# Side-chain swaps in a nanobody against a Bacteroides polysaccharide deacetylase

A protein surface that mixes charged, polar and oily groups poses a problem of compensation. Covering the oily groups is favourable, but covering the polar ones strips away water whose hydrogen bonds must be replaced. Here a 117-residue nanobody faces that problem on a Bacteroides polysaccharide deacetylase, of which the sequence shown may be a single domain. All structures and binding effects are computed rather than measured, and may be mistaken.

Target: MDYISSESEIGKLIEEADLIIGAGITAYEGVLRRKPVIVVGDYGLGGLVTPDTFRKHYNNRFRGKINGVRNESFSLENLEKEIYKSFNLTFQELQMMSNQTITLQNI

Starting nanobody: QVQLQESGGGLVEAGGSLRLSCLGSGLLEYLPEAGWFRQAPGKEREFVASIILRGGIMNYADSVKGRFTISRDNAKNTVYLQMSSLKPEDTAVYYCAGRDRGLRVVWGQGTQVTVSS

Backbone model:
Amino acid sequence: MDYISSESEIGKLIEEADLIIGAGITAYEGVLRRKPVIVVGDYGLGGLVTPDTFRKHYNNRFRGKINGVRNESFSLENLEKEIYKSFNLTFQELQMMSNQTITLQNI
Amino acid sequence: QVQLQESGGGLVEAGGSLRLSCLGSGLLEYLPEAGWFRQAPGKEREFVASIILRGGIMNYADSVKGRFTISRDNAKNTVYLQMSSLKPEDTAVYYCAGRDRGLRVVWGQGTQVTVSS
Repeated sequence: MDYISSESEIGKLIEEADLIIGAGITAYEGVLRRKPVIVVGDYGLGGLVTPDTFRKHYNNRFRGKINGVRNESFSLENLEKEIYKSFNLTFQELQMMSNQTITLQNI
Repeated sequence: QVQLQESGGGLVEAGGSLRLSCLGSGLLEYLPEAGWFRQAPGKEREFVASIILRGGIMNYADSVKGRFTISRDNAKNTVYLQMSSLKPEDTAVYYCAGRDRGLRVVWGQGTQVTVSS
């Protein structure tokens, strides 16, 4: 059975979501679609993507390695803290990070 | 559960003005943030303006600063977008949006604004 489009299907799922928890292409697509994104990947809990943390996440391709090393051990308690932080992201902040992603991918 | 309905769109000549309205079925004054987005044909939906309940802080996209004004009338349970000095590039479907509790975003169905040259 052939896939029609796997990236198109991921985009539809992300469009319906209120929060993205993941890494790599899923995190990248979440940011493009102006969704709150918490990076959890190979290097553990990378944290919430905010205007202050966006560039570090982007430079690490959203894999969770911040400042070249893991900054925080993964725990459900720490993930819960990141979820609560996500409630403070505004429409403008989400749009700004989406615009930055588009700008950077064109360089 | 809040439901949003936009109105006030239409056809207007360049340089003209329109006021969009966003009526809520629930109390809009309790939403942490309300705002307007727009989507032109073939383009991604983009932020236009927002008003944050705490402090009444208003934010605008650079492309509309000085021309558009967002406001809220709690007595009428309505959020407005006053658009002035309209340009053909402002042509789009305009969507009202509100942040419902937590992370949920509620969207209206949209209202068409067409600016002729």

Numbering is sequential along each chain, not by an antibody scheme. Swaps are always in the binder, and each candidate is made from and compared with the parent sequence, the best design so far.

## CDR3 and its neighbouring loops

Candidate 1 is G98→L + R99→Y, both in CDR3. The starting design cannot be placed reliably on the target, so neither old residue has a known partner. Verdict: a predicted loss. The added hydrophobic bulk yields no dependable binding orientation.

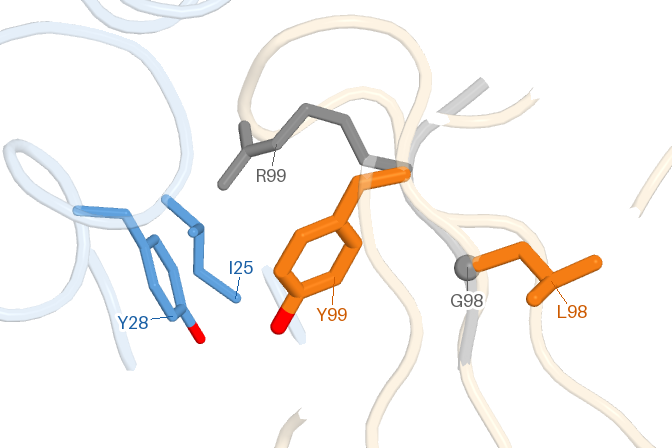
G98→L + R99→Y near target I25 and Y28, with the old binder overlaid on the new pose; old side chains are gray, new ones orange and target residues blue. Only one of the repeated predictions is pictured each time, with dashes for its possible hydrogen bonds; the discussion ignores those that don't recur across predictions.

Candidate 2 makes R99→Y alone, exchanging a flexible cation with no assigned contact for an aromatic ring. This variant is predicted to bind worse. Its placement is also uncertain, and the tyrosine evidently costs something even without L98.

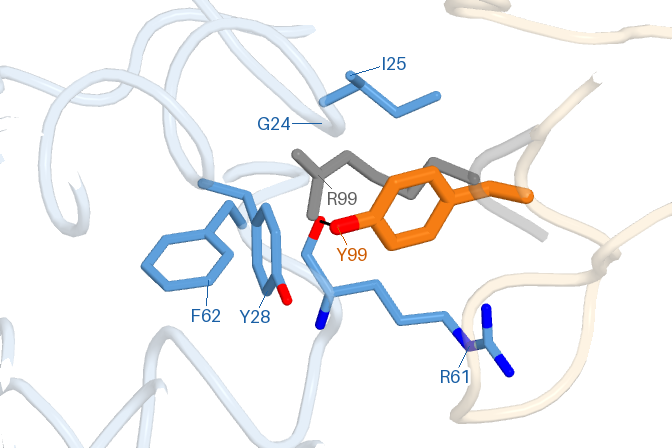
R99→Y near target I25, Y28 and F62, with the old binder overlaid on the new pose.

Candidate 3 combines E33→M + I52→T, in CDR1 and CDR2, where contacts are likewise undefined. With these swaps, the target is expected to find the binder a looser partner. One removes a charge and the other adds a hydroxyl, but no trustworthy complex emerges to show which matters.

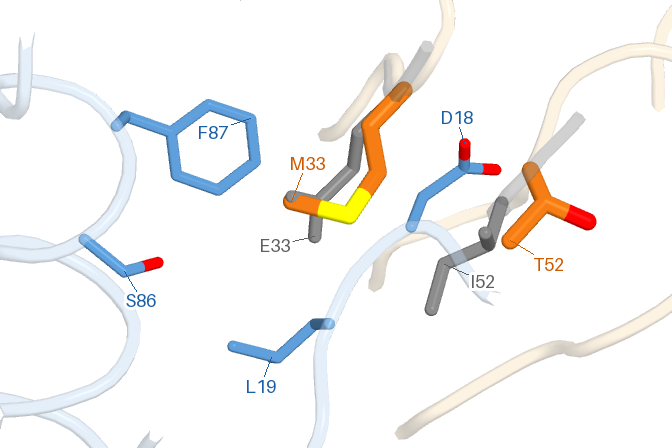
E33→M + I52→T near target D18, L19, S86 and F87, with the old binder overlaid on the new pose.

Candidate 4 rewrites much of the still unplaced CDR3 with R99→M + R101→Y + G102→L + L103→N. The computed verdict is a loss. The loop gives up two positive charges and a flexible glycine without settling on the target, and the effects cannot be separated.

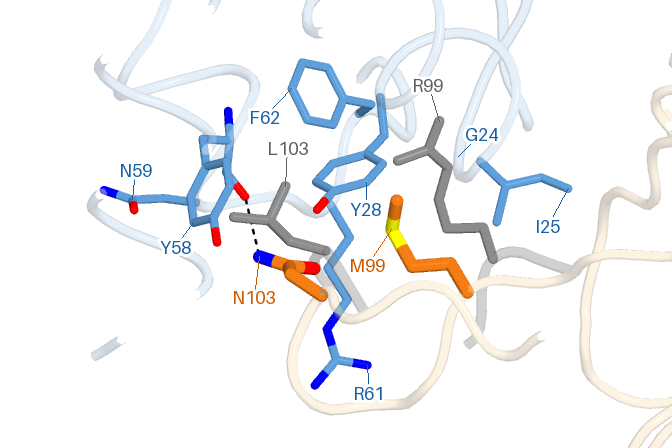
R99→M and L103→N near target I25, Y28, Y58 and F62, with the old binder overlaid on the new pose.

Candidate 5, G98→L + L103→Y, enlarges two CDR3 residues whose partners are unknown. The variant binds worse in the model. Its orientation remains doubtful, so contacts offer no explanation.

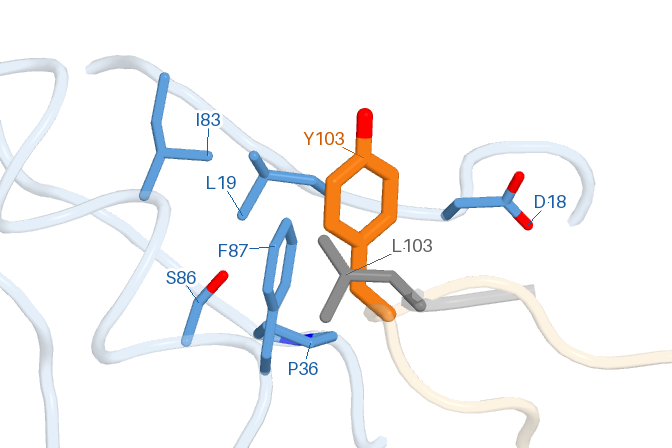
L103→Y with target D18, L19, P36, S86 and F87.

Candidate 6, E33→Q + R99→N, replaces two opposite charges, neither with an established contact, by neutral amides. The prediction is a looser partner for the target. Amides can both donate and accept hydrogen bonds, but no reliable interface appears for them here.

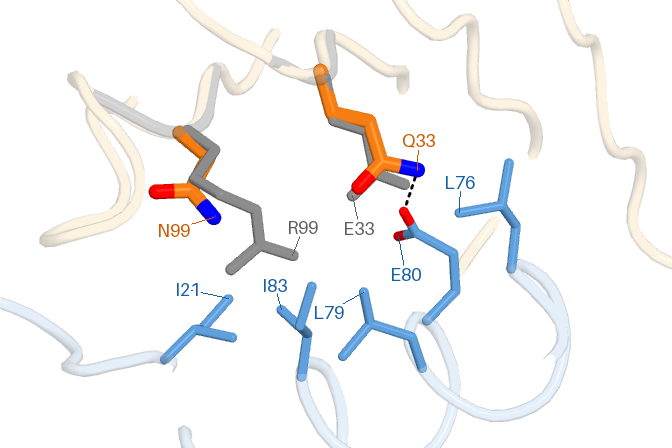
E33→Q + R99→N near target I21, L76, L79 and I83, with the old binder overlaid on the new pose.

## Positions across the three CDRs

Candidate 7 is A34→V + R99→M, making a CDR1 and a CDR3 position more hydrophobic, again with no defined contacts to start from. Verdict: a modelled loss. The binder still lacks a credible position, and the cause is unresolved.

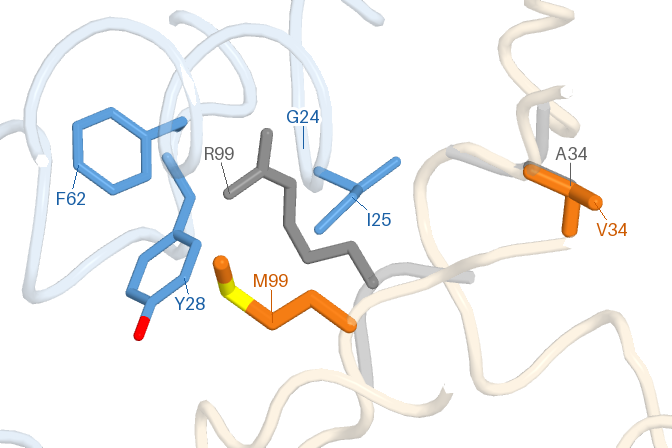
A34→V + R99→M near target G24, I25, Y28 and F62, with the old binder overlaid on the new pose.

Candidate 8 makes N59→I in CDR2, where the asparagine has no assignable partner. This variant is predicted to bind far better. A well-defined complex appears, with I59 resting against target T90 and Q92. Both are polar residues with carbon surfaces to offer, and isoleucine probably covers these without the cost of drying an amide. I59 enters the parent sequence.

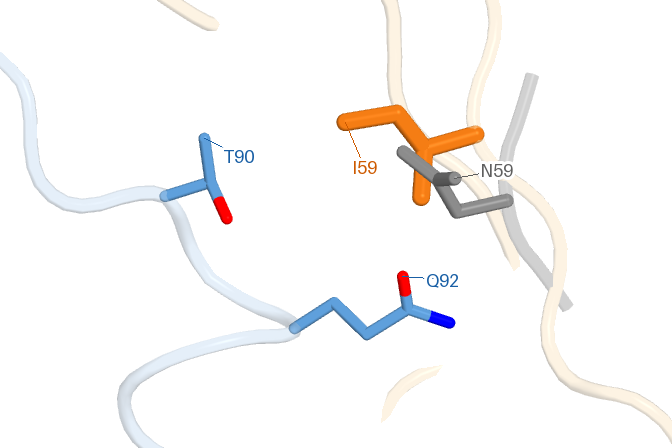
N59→I with target T90 and Q92.

Candidate 9 is A34→V + L103→N. Binder A34 only grazes target F91, while L103 lies against target D18, L19, S86 and F87. With both swaps, the target is expected to find a tighter partner. V34 still just brushes F91. N103 keeps the contacts with target D18 and F87, trades L19 for P36, and forms a hydrogen bond to S86. An amide plausibly suits this partly polar patch better than leucine, although the valine may also contribute. Both swaps are kept.

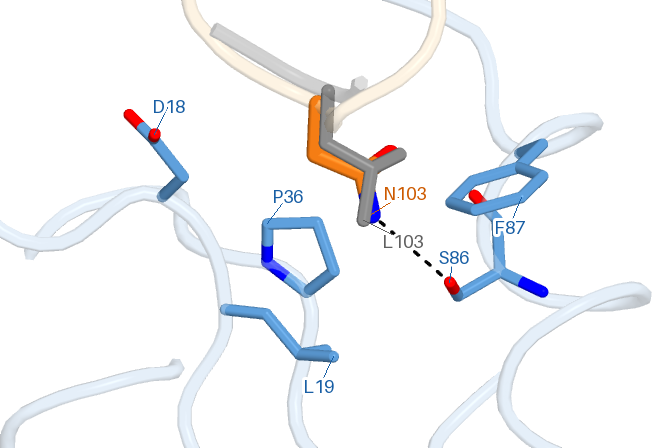
L103→N with target D18, L19, P36, S86 and F87.

Candidate 10 is R99→I + R104→K. Binder R99 hydrogen-bonds to the backbone of target L89 and leans on F91, and R104 touches target D18. Verdict: a large predicted loss. The complex is no longer well defined. Lysine preserves the charge at 104, so one possibility is that short, branched isoleucine cannot follow the path of the long side chain at 99, but neither swap is isolated.

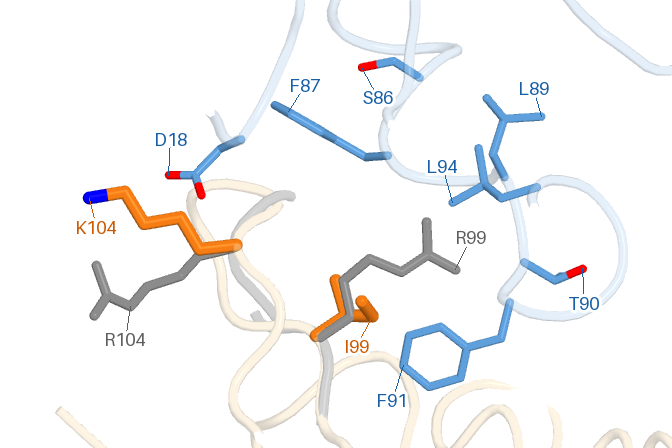
R99→I + R104→K, overlaid on the parent's pose, with target D18, L89, F91 and neighbours.

Candidate 11 carries E33→D + I52→G + I59→E + R99→N. Binder E33 lies against target T90 and F91 and hydrogen-bonds to the F91 backbone. I52 touches target T90, I59 covers T90 and Q92, and R99 engages the L89 backbone and F91. The variant binds far worse in the model, with no dependable placement. Three side chains become shorter and a fourth becomes charged, which probably removes too much packing around target T90 and F91 at once.

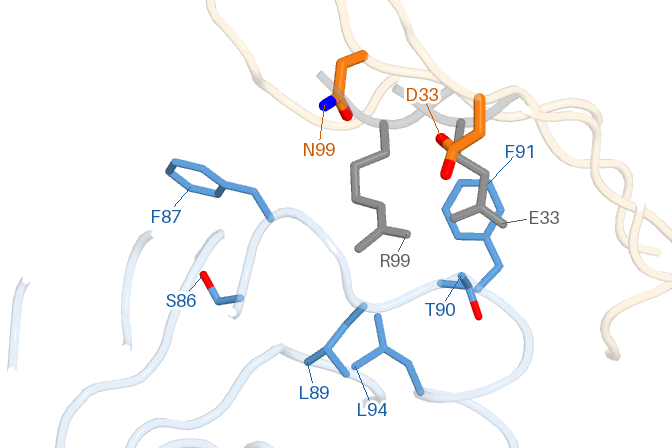
E33→D and R99→N, overlaid on the parent's pose, with target L89, T90, F91 and neighbours.

## CDR1, CDR2 and the middle of CDR3

Candidate 12 is L28→Y + P32→R + G102→R + R104→K. Binder L28 and P32 have no persistent target contact, G102 skims target F87, and R104 touches target D18. If these are introduced together, the target is predicted to find a tighter partner.

R32 now hydrogen-bonds to the backbone of target F87, N88 and L89 and rests on N88. R102 lies against target F87, K104 stays on D18, and Y28 makes no lasting contact. Elsewhere, binder F47 reaches target Q95 and R99 adds a hydrogen bond to the target S86 backbone. Arginine's several donors suit exposed backbone carbonyls, making R32 a plausible contributor, though credit belongs to the set. All four swaps are carried forward.

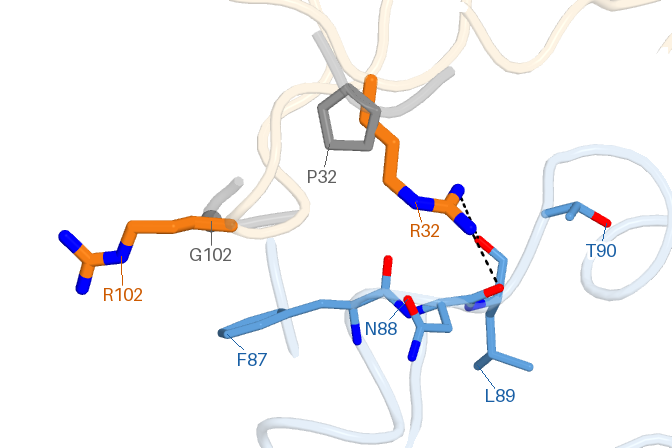
P32→R and G102→R with target F87, N88, L89 and T90.

Candidate 13, I59→V, trims one carbon from the side chain that spans target T90 and Q92. The computed verdict is a loss. V59 keeps Q92 but no longer reaches T90, and the backbone of binder Y60 loses its hydrogen bond to Q92. Isoleucine's extra reach seems both to bridge the two residues and to steady the adjoining backbone, and it is retained.

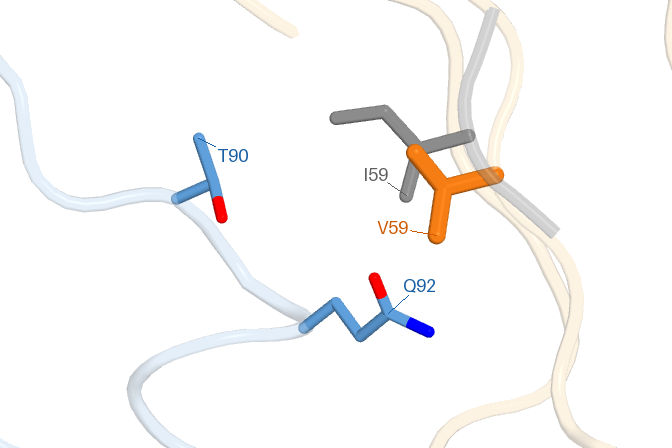
I59→V with target T90 and Q92.

Candidate 14 is E33→T + I52→F + R102→Y + V105→A. Binder E33 holds target T90 and F91, including the backbone hydrogen bond, and I52 now only brushes T90. R102 rests on target F87 and V105 on F91. This variant is predicted to bind far worse, and its position becomes uncertain. Shrinking 33 and 105 may uncover target F91, while the new rings may crowd their surroundings; the four cannot be told apart.

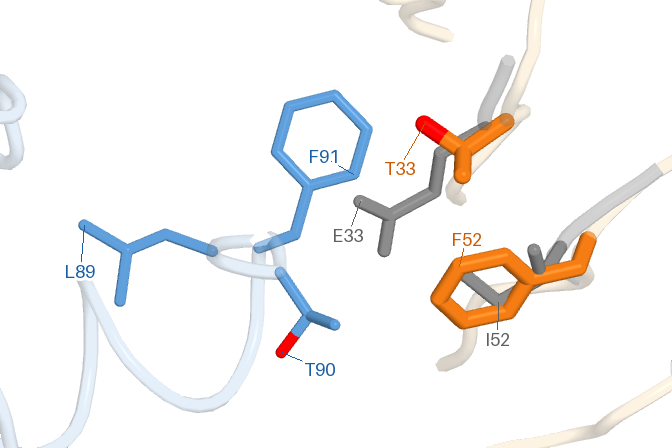
E33→T and I52→F, overlaid on the parent's pose, with target L89, T90 and F91.

## CDR3 and the framework-facing positions

Candidate 15, K104→I, removes the positive charge from the binder residue touching target D18. The target is expected to find this a much looser partner. I104 still meets D18, but binder R32 loses its hydrogen bond to the target L89 backbone and R102 leaves target F87. The contact at 104 does not explain the drop, which may reflect a wider shift of the loops in this particular parent. K104 stays.

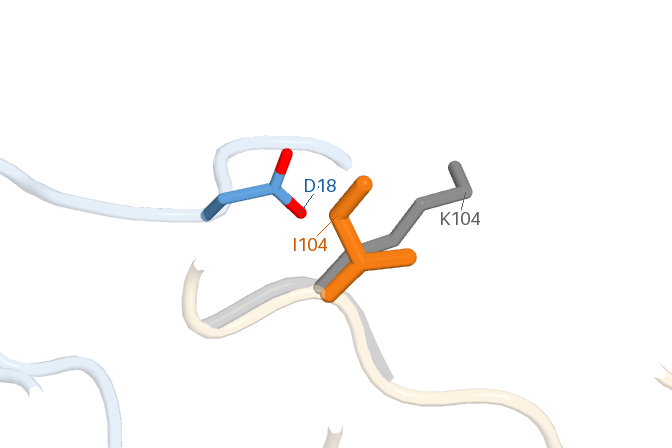
K104→I with target D18.

Candidate 16 is G35→Y + I59→L. Binder G35 is at the edge of contact with target F91, and I59 spans target T90 and Q92. Verdict: a large modelled loss. No reliable complex remains. A tyrosine may fill space that target F91 needs, and leucine branches differently from isoleucine, so either could be responsible.

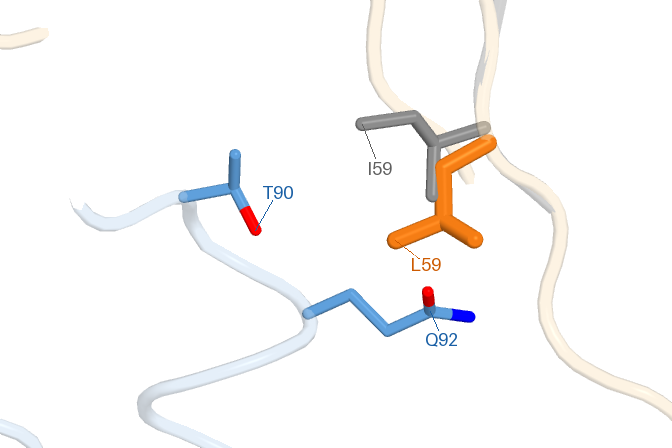
I59→L, overlaid on the parent's pose, with target T90 and Q92.

Candidate 17 is R99→M + K104→I. Binder R99 hydrogen-bonds to the backbone of target S86 and L89 and lies against L89 and F91, while K104 touches target D18. The variant is predicted to bind better, and becomes the parent sequence.

M99 gives up those hydrogen bonds and nestles against target T90, F91 and L94, while I104 only skims target E16 and D18. Binder R102 gains a salt bridge with target E16, contact with A17 and a backbone-to-backbone hydrogen bond with D18. The backbone of binder R45 loses a hydrogen bond to target R34.

Since K104→I alone is a large predicted loss, M99 makes the difference in that background. Its flexible, unbranched side chain probably fits the hydrophobic patch and lets CDR3 resettle. Methionine at 99 also features in losing candidates 4 and 7, so its value may depend on an interface already being established.

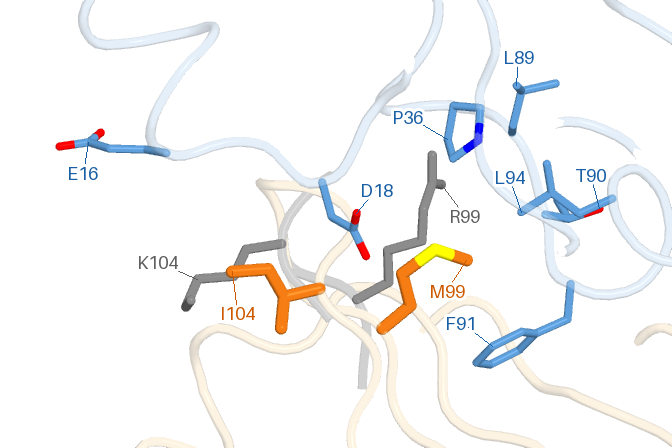
R99→M + K104→I with target E16, D18, T90, F91, L94 and neighbours.

## The assembled interface

Candidate 17 is the best design overall, with a confidently modelled interface and far better predicted binding than the start. It carries L28→Y + P32→R + A34→V + N59→I + R99→M + G102→R + L103→N + R104→I.

Final nanobody: QVQLQESGGGLVEAGGSLRLSCLGSGLYEYLREVGWFRQAPGKEREFVASIILRGGIMIYADSVKGRFTISRDNAKNTVYLQMSSLKPEDTAVYYCAGMDRRNIVVWGQGTQVTVSS

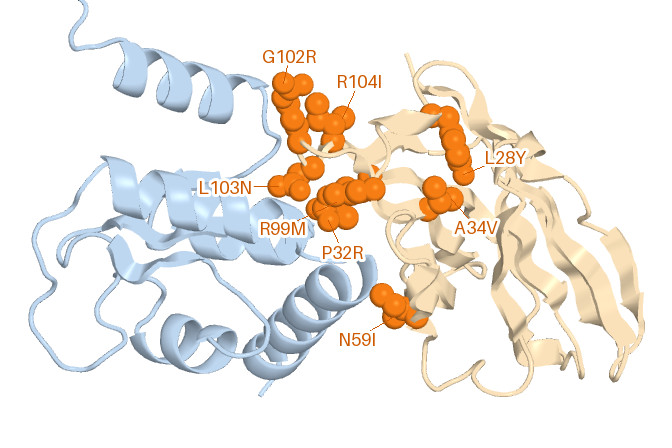
The whole final complex, with the target pale blue, the binder pale orange and side chains that differ from the start as orange spheres.

The predictions favour a close-fitting, largely hydrophobic enclosure for target F91, built from binder F37, F47, A97, M99 and V105. Beside it, they favour a side chain at 33 that, like glutamate, can both pack and hydrogen-bond to the F91 backbone. Isoleucine is preferred at 59, where it spans target T90 and Q92 while the binder Y60 backbone bonds to Q92.

Around this centre, the favoured chemistry is polar. Arginine at 32 serves the backbone of target F87 and L89, arginine at 102 pairs with target E16, and a small amide at 103 bonds to target S86.

The predictions disfavour shortening I59 and introducing I104 without M99. Less certainly, because the swaps come in groups, they disfavour shortening E33 or V105, placing isoleucine or asparagine at 99, and putting large rings at 35 or 52.